# Shaping a nanobody against cystatin cpi-1

A tryptophan on a loop of cystatin cpi-1, from *Brugia malayi*, is the landmark of this site. The starting nanobody meets its broad ring with hydrophobic side chains from the framework, CDR2 and CDR3. All structures and outcomes here are computed predictions, and none has been tested in the laboratory.

Target sequence: REIRLSRATYNEDDEEIQEVAEKAMEQVNDQTRYRNLYKLVRVISAQTQVVAGIKYYLTILAAPTTCRKGAVGMNPMKCTIDSSKPTKQFKIEVWSAPWQNTFKVTLT

Starting nanobody: EVQLVESGGGLVQPGGSLRLSCAASGFAVNKYYMGWFRQAPGQEREFVALISPRGNLADYSDSARGRFTISRDNAKNTVYLQMNSLKPEDTGVYFCAAIEIARIDGGRSRVYWGQGTQVTVSS

Predicted complex (target, then binder):
């Protein structure tokens, strides 16, 4: 419909941004083919946009854990980062419209 | 206790204007995305407008764009919807909403609704 009007740059340590990035990791893990679960390390950059919902444009740093996908029931809070393996950056878009129960992650 | 109270609805002729207000109590609106939604008889509640916590980003449904303006006054804990060039199709109950950011703890994001204010556009 209308083109995106503007984005706002957020502080990467902002509570909203941290919460969204943490929640997004479930779908990042579901949409990638690594054998081990990845855990959020930090948000590198964040922008938001209001487009009939809230759209987030995030670059995140994540690290592999010692947990294999499927072994821990996808609960990364109980997983230890495997410091012997490299971290990875992911560029993601998150669209959130809570009034319709939508939270959708797209790797870009 | 969280409450949102809308006001400013009423009967207006096509082409007219109304300004809706949404006064919040029991919480500060400055941490929430705030929205306006409407519901016509027999229809589902539909999105009208959304504004970011700081007020620097806003968007509208296709039917509202160019005619309606959402704004906020965080010092007064109040959100507004200026409605211009009203059409019969704009008739419905207008609800203010406070939208909680995604929850890490696995709980659903919450939307706090007001009681609604009736807007009727009729010749």
């Amino acid at each position: 419909r209308e083109i995106r009007l503007s984005r706002a740059t957020y502080n990467e340590d902002d509570e909203e941004i941290q919460e969204v990035a943490e929640k997004a990791m479930e779908q990042v893990n579901d949409q990638t083919r690594y054998r081990n679960l990845y855990k959020l390390v930090r948000v590198i950059s964040a922008q938001t946009q209001v487009v009939a919902g809230i759209k987030y444009y995030l670059t995140i740093l994540a690290a592999p854990t010692t947990c294999r996908k499927g072994a821990v029931g996808m609960n990364p809070m109980k997983c230890t980062i495997d410091s012997s393996k490299p971290t990875k950056q992911f560029k993601i878009e998150v669209w959130s419209a809570p009034w319709q129960n939508t939270f959708k992650v797209t790797l870009t | 206790e969280v409450q949102l109270v809308e006001s400013g609805g009423g009967l207006v002729q096509p082409g007219g204007s109304l300004r809706l207000s949404c006064a919040a109590s029991g919480f500060a609106v400055n941490k929430y995305y705030m929205g306006w939604f409407r519901q016509a008889p027999g229809q589902e509640r539909e999105f009208v407008a959304l504004i970011s916590p700081r007020g620097n980003l806003a968007d509208y449904s296709d039917s509202a764009r160019g005619r309606f303006t959402i704004s906020r006054d965080n010092a007064k804990n109040t959100v507004y919807l200026q409605m211009n060039s009203l059409k019969p199709e704009d008739t419905g109950v207008y609800f203010c909403a406070a939208i909680e950011i995604a929850r890490i703890d696995g709980g659903r994001s919450r939307v706090y609704w007001g009681q609604g204010t009736q807007v009727t556009v009729s010749s």

Numbering runs sequentially along each chain, without an antibody scheme. The tryptophan is target Trp99, met by binder Phe37, Leu50, Ile99, Val111 and Trp113. The target also presents a largely nonpolar stretch from Val50 to Ile54 and a helix rich in glutamate.

## The CDR2 rim and the acidic helix

The first variant changes binder Arg54 to Tyr in CDR2, and predicted affinity is lower. Arginine only grazes target Asp14, while tyrosine finds no lasting partner. Losing a positive charge near that acid may explain the result, despite new hydrogen bonds from CDR3. The starting design remains the incumbent, the best design so far.

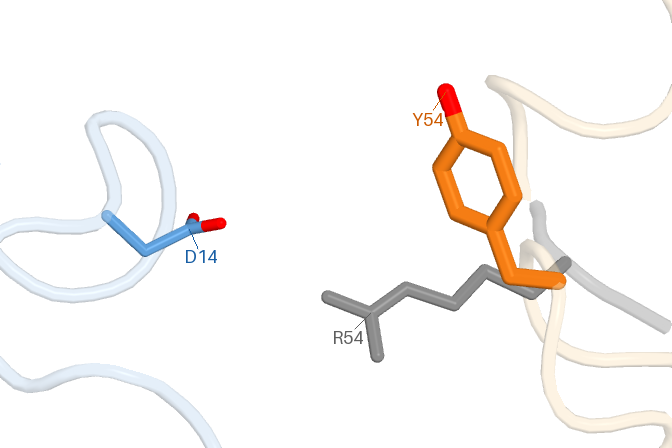
Arg54 to Tyr near target Asp14, with the old side chain gray, the new one orange and the target blue. Here and below, any dashes link polar atoms that lie close in one sampled model; some don't hold up in repeat predictions, and the text doesn't count them.

Pairing Asn56 to Asp in CDR2 with Glu100 to Arg in CDR3 brings a slight predicted gain. Binder position 56 only brushes target Ala8 either way, but Arg100 forms a salt bridge with target Glu15, where glutamate merely skimmed target Pro98. A positive charge plausibly suits the acidic helix, although neither mutation is tested alone. Both enter the incumbent.

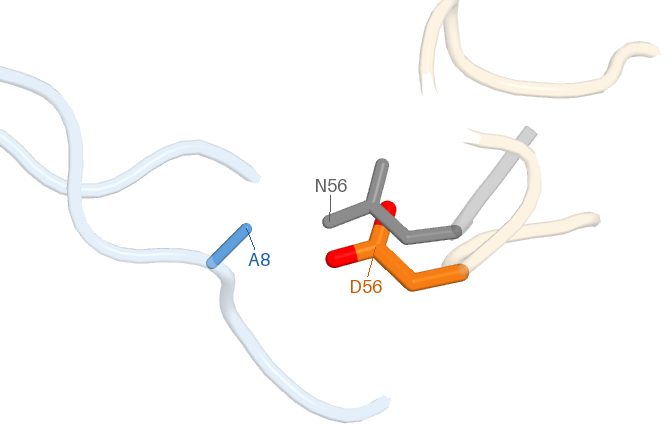
Asn56 to Asp beside target Ala8.

Changing Ile101 to Phe in CDR3 leaves predicted affinity about level. The ring keeps isoleucine's contacts with target Ile54 and Tyr56 and also reaches Glu16 and Ser96. However, binder Arg100 loses its salt bridge, which may offset the extra packing. The incumbent keeps isoleucine.

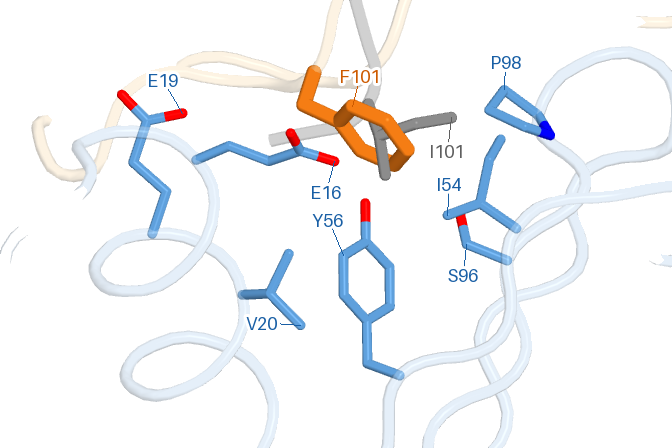
Ile101 to Phe among target Glu16, Ile54, Tyr56 and Ser96.

Further along CDR3, Arg103 to His is predicted to be harmless, though no improvement. Arginine hydrogen bonds to target Glu19 through its backbone, and histidine both bonds to and rests against that glutamate. One way of holding it seems as good as the other, and the incumbent stands.

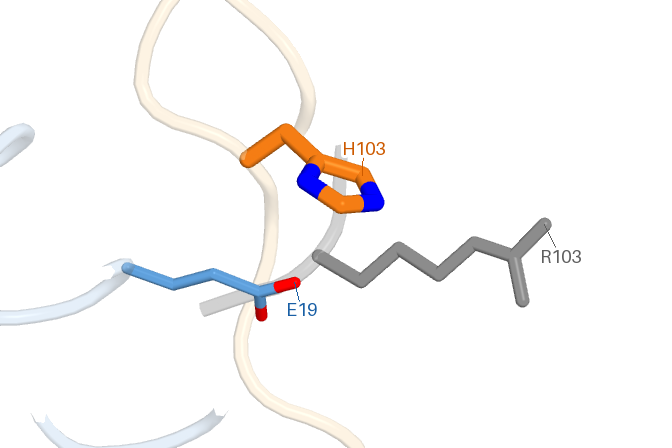
Arg103 to His at target Glu19, with the old binder laid onto the new pose.

## The strands and neighbouring loops

With Ser52 to Phe in CDR2, the modelled interaction gets far weaker. Serine sits just within reach of target Val50, and the variant cannot be placed reliably on the target. There is probably too little room for an aromatic ring, so serine stays.

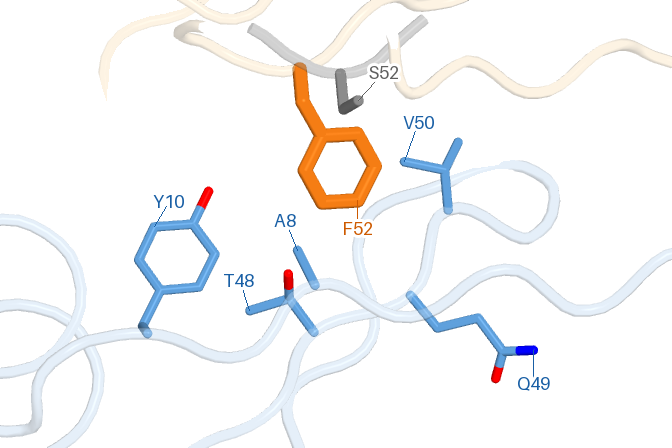
Ser52 to Phe near target Ala8, Tyr10 and Val50.

The next variant combines Leu57 to His in CDR2 with Arg100 to Asn and Ile101 to Arg in CDR3, for essentially no change in predicted affinity. The pose shifts. Histidine retains much of leucine's packing and hydrogen bonds to the backbone of target Ser6 and Ala8. Binder Asn100 gives up the bridge to target Glu15, while binder Arg101 leaves target Ile54 and Tyr56 to pair with Glu15 and Glu19. New polar contacts may balance the lost hydrophobic ones. None of these mutations is kept.

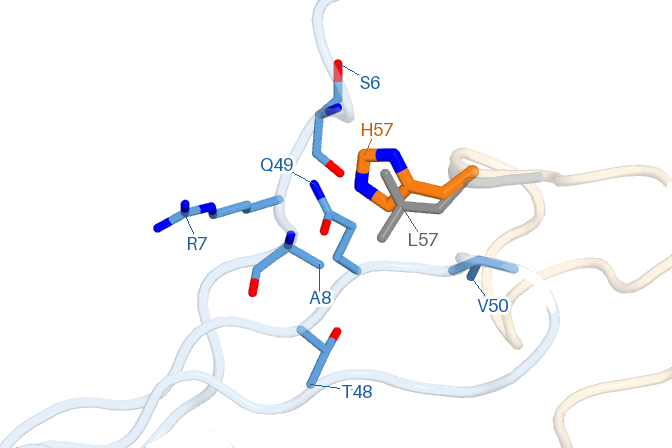
Leu57 to His alongside target Ser6, Arg7, Ala8 and Val50.

Asp56 to Tyr in CDR2 is expected neither to enhance nor to reduce affinity. Aspartate's marginal contact with target Ala8 disappears and the ring settles against nothing, suggesting that this position contributes little directly. Aspartate remains.

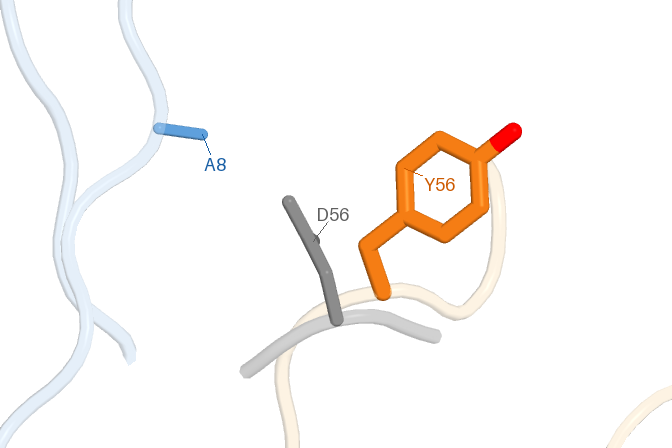
Asp56 to Tyr near target Ala8.

In CDR3, Ile99 to Met leaves the modelled interaction about as strong as before. Both side chains lie against target Pro98 and Trp99, so either hydrophobic shape appears able to cover these rings. The incumbent is unchanged.

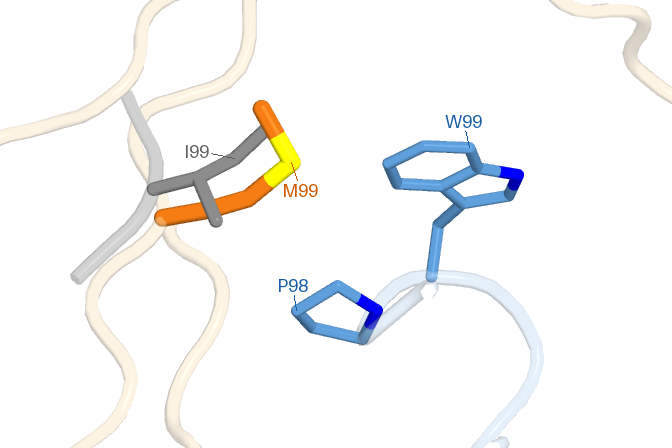
Ile99 to Met against target Pro98 and Trp99.

## Around target Val50

Mutating Asp59 to Leu in CDR2 causes a large predicted loss. In the incumbent, aspartate forms a salt bridge with target Arg4, nestles against Val50 and Val51, and hydrogen bonds to the backbone of Ala52. Leucine's side chain can make neither polar interaction, which may be why no dependable pose emerges. The mutation is dropped.

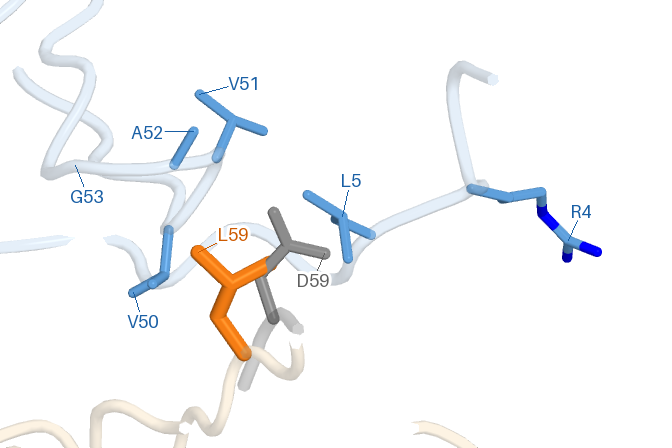
Asp59 to Leu among target Arg4, Val50, Val51 and Ala52.

At the same position, Asp59 to Met is predicted to be very harmful. Again the binder's placement is uncertain, and aspartate is retained. Since a flexible chain does no better than a branched one, the missing carboxylate is a likelier cause than shape alone.

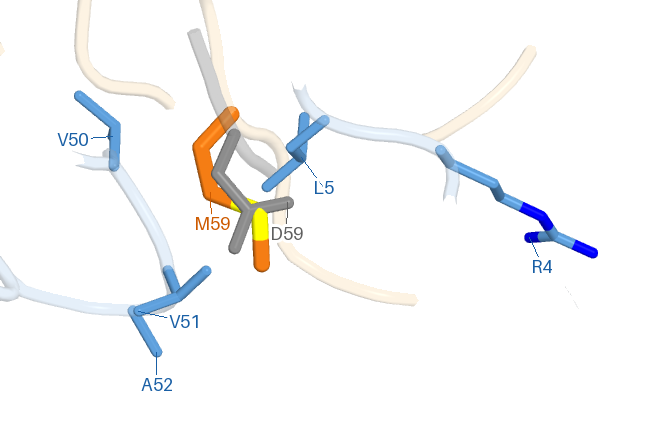
Asp59 to Met near target Arg4, Val50, Val51 and Ala52.

Tyr33 to Gln in CDR1 is expected to reduce affinity sharply. Tyrosine leans on target Val50 and Ile54, whereas the variant yields no trustworthy complex. A smaller, polar amide probably cannot replace the ring on this nonpolar surface. The incumbent keeps tyrosine.

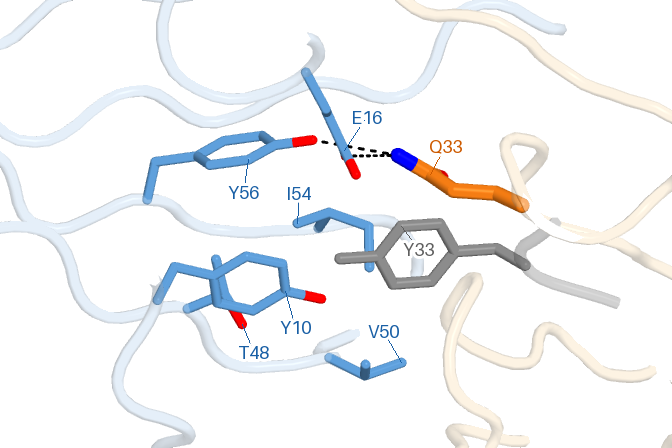
Tyr33 to Gln among target Tyr10, Glu16, Val50 and Ile54.

Together, Asp56 to Gln and Leu57 to Thr in CDR2 and Arg110 to Asp in CDR3 give neither a predicted gain nor a loss. Glutamine grazes target Tyr10 instead of Ala8, and binder position 110 has no stable partner before or after. Threonine holds target Ser6 and Val50 but lacks leucine's reach to Ala8 and Gln49. The pose shifts and binder Arg100 gains a salt bridge to target Glu19, perhaps compensating. The variant is set aside.

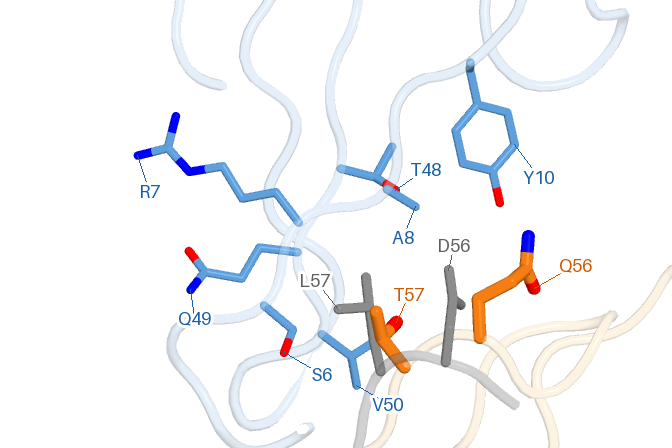
Leu57 to Thr and Asp56 to Gln near target Ser6, Ala8, Tyr10 and Val50.

## The surface under CDR3

When binder Ile101 changes to Val, predicted affinity is slightly higher. Valine preserves the contacts with target Ile54 and Tyr56 and adds Phe103, while binder Arg100 picks up a salt bridge to target Glu19. The smaller side chain may let the loop settle more comfortably. Valine joins the incumbent.

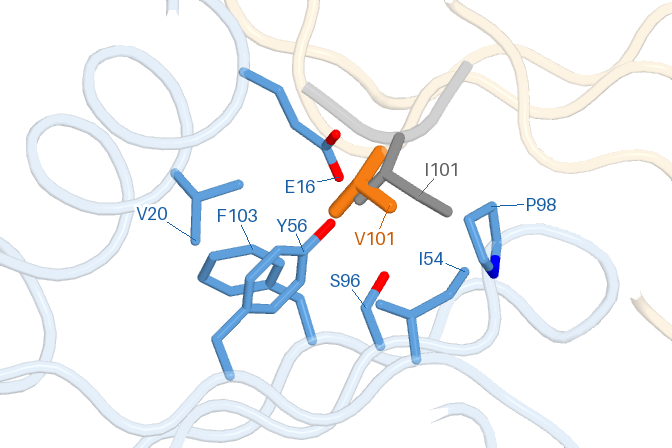
Ile101 to Val among target Val20, Ile54, Tyr56 and Phe103.

Ser109 to Pro, also in CDR3, makes the modelled interaction stronger. Serine touches target Pro98, whereas proline has no persistent contact and binder Val101 now meets that residue. The contacts do not readily explain the gain, though proline may restrict the backbone to a useful shape. The mutation is carried forward.

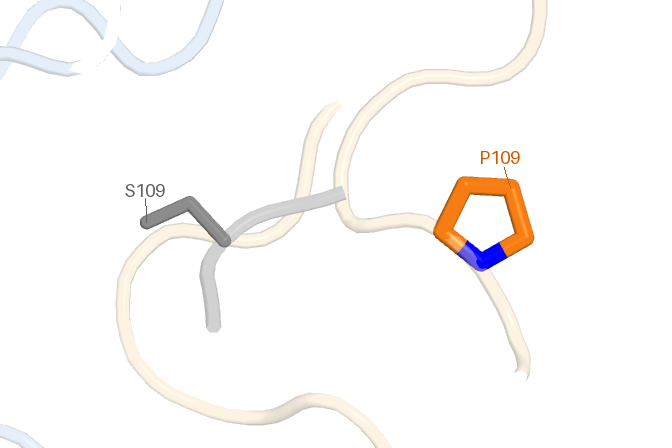
Ser109 to Pro, with the old binder laid onto the new pose and no target residue close enough to draw.

Changing Arg103 to Gly, Ile104 to Pro and Asp105 to Gly in CDR3 is predicted to be helpful. Binder position 103 loses most of its contact with target Glu19, but its previously unengaged neighbours approach the helix: Pro104 skims target Glu19 and Glu22, and the Gly105 backbone hydrogen bonds to target Glu22. The backbone of binder Gly106 does likewise, binder Ala102 meets target Lys23, and binder Arg110 no longer sits near that like charge. Glycine and proline may reshape the loop to fit the helix, but no single mutation can take the credit. All three are kept.

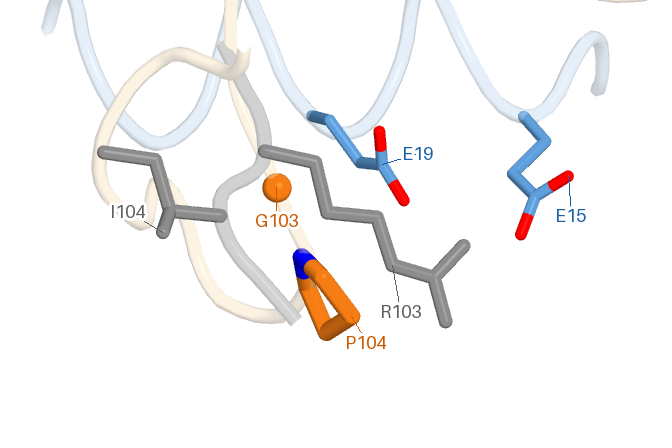
Arg103 to Gly and Ile104 to Pro near target Glu15 and Glu19.

## The whole interface

This incumbent is the best design overall, with a confidently modelled interface and far higher predicted affinity than the start. It carries Asn56 to Asp, Glu100 to Arg, Ile101 to Val, Arg103 to Gly, Ile104 to Pro, Asp105 to Gly and Ser109 to Pro.

Final nanobody: EVQLVESGGGLVQPGGSLRLSCAASGFAVNKYYMGWFRQAPGQEREFVALISPRGDLADYSDSARGRFTISRDNAKNTVYLQMNSLKPEDTGVYFCAAIRVAGPGGGRPRVYWGQGTQVTVSS

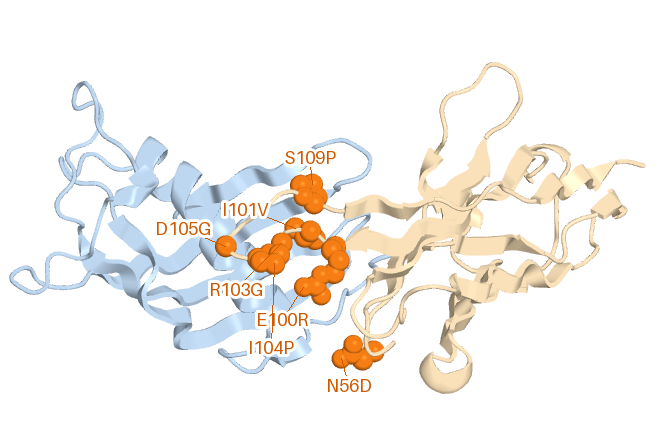
The final complex, with the target pale blue, the binder pale orange and side chains that differ from the start as orange spheres.

The predictions favor hydrophobic cover for target Trp99, supplied by binder Phe37, Leu50, Trp113 and isoleucine or methionine at 99. Around target Val50, they favor the ring of binder Tyr33, a small residue at 52 and the carboxylate of Asp59. Glutamine at 33, phenylalanine at 52 and nonpolar chains at 59 are the changes most worth avoiding. Arginine is preferred to tyrosine at binder position 54, while 56 appears tolerant.

In CDR3, the predictions lean toward a compact hydrophobic residue at 101 and favor proline at 109. On the evidence of combined mutations only, they also favor an arginine facing the target's acidic helix, and glycine and proline at 103 to 105, in a loop whose backbone reaches target Glu22.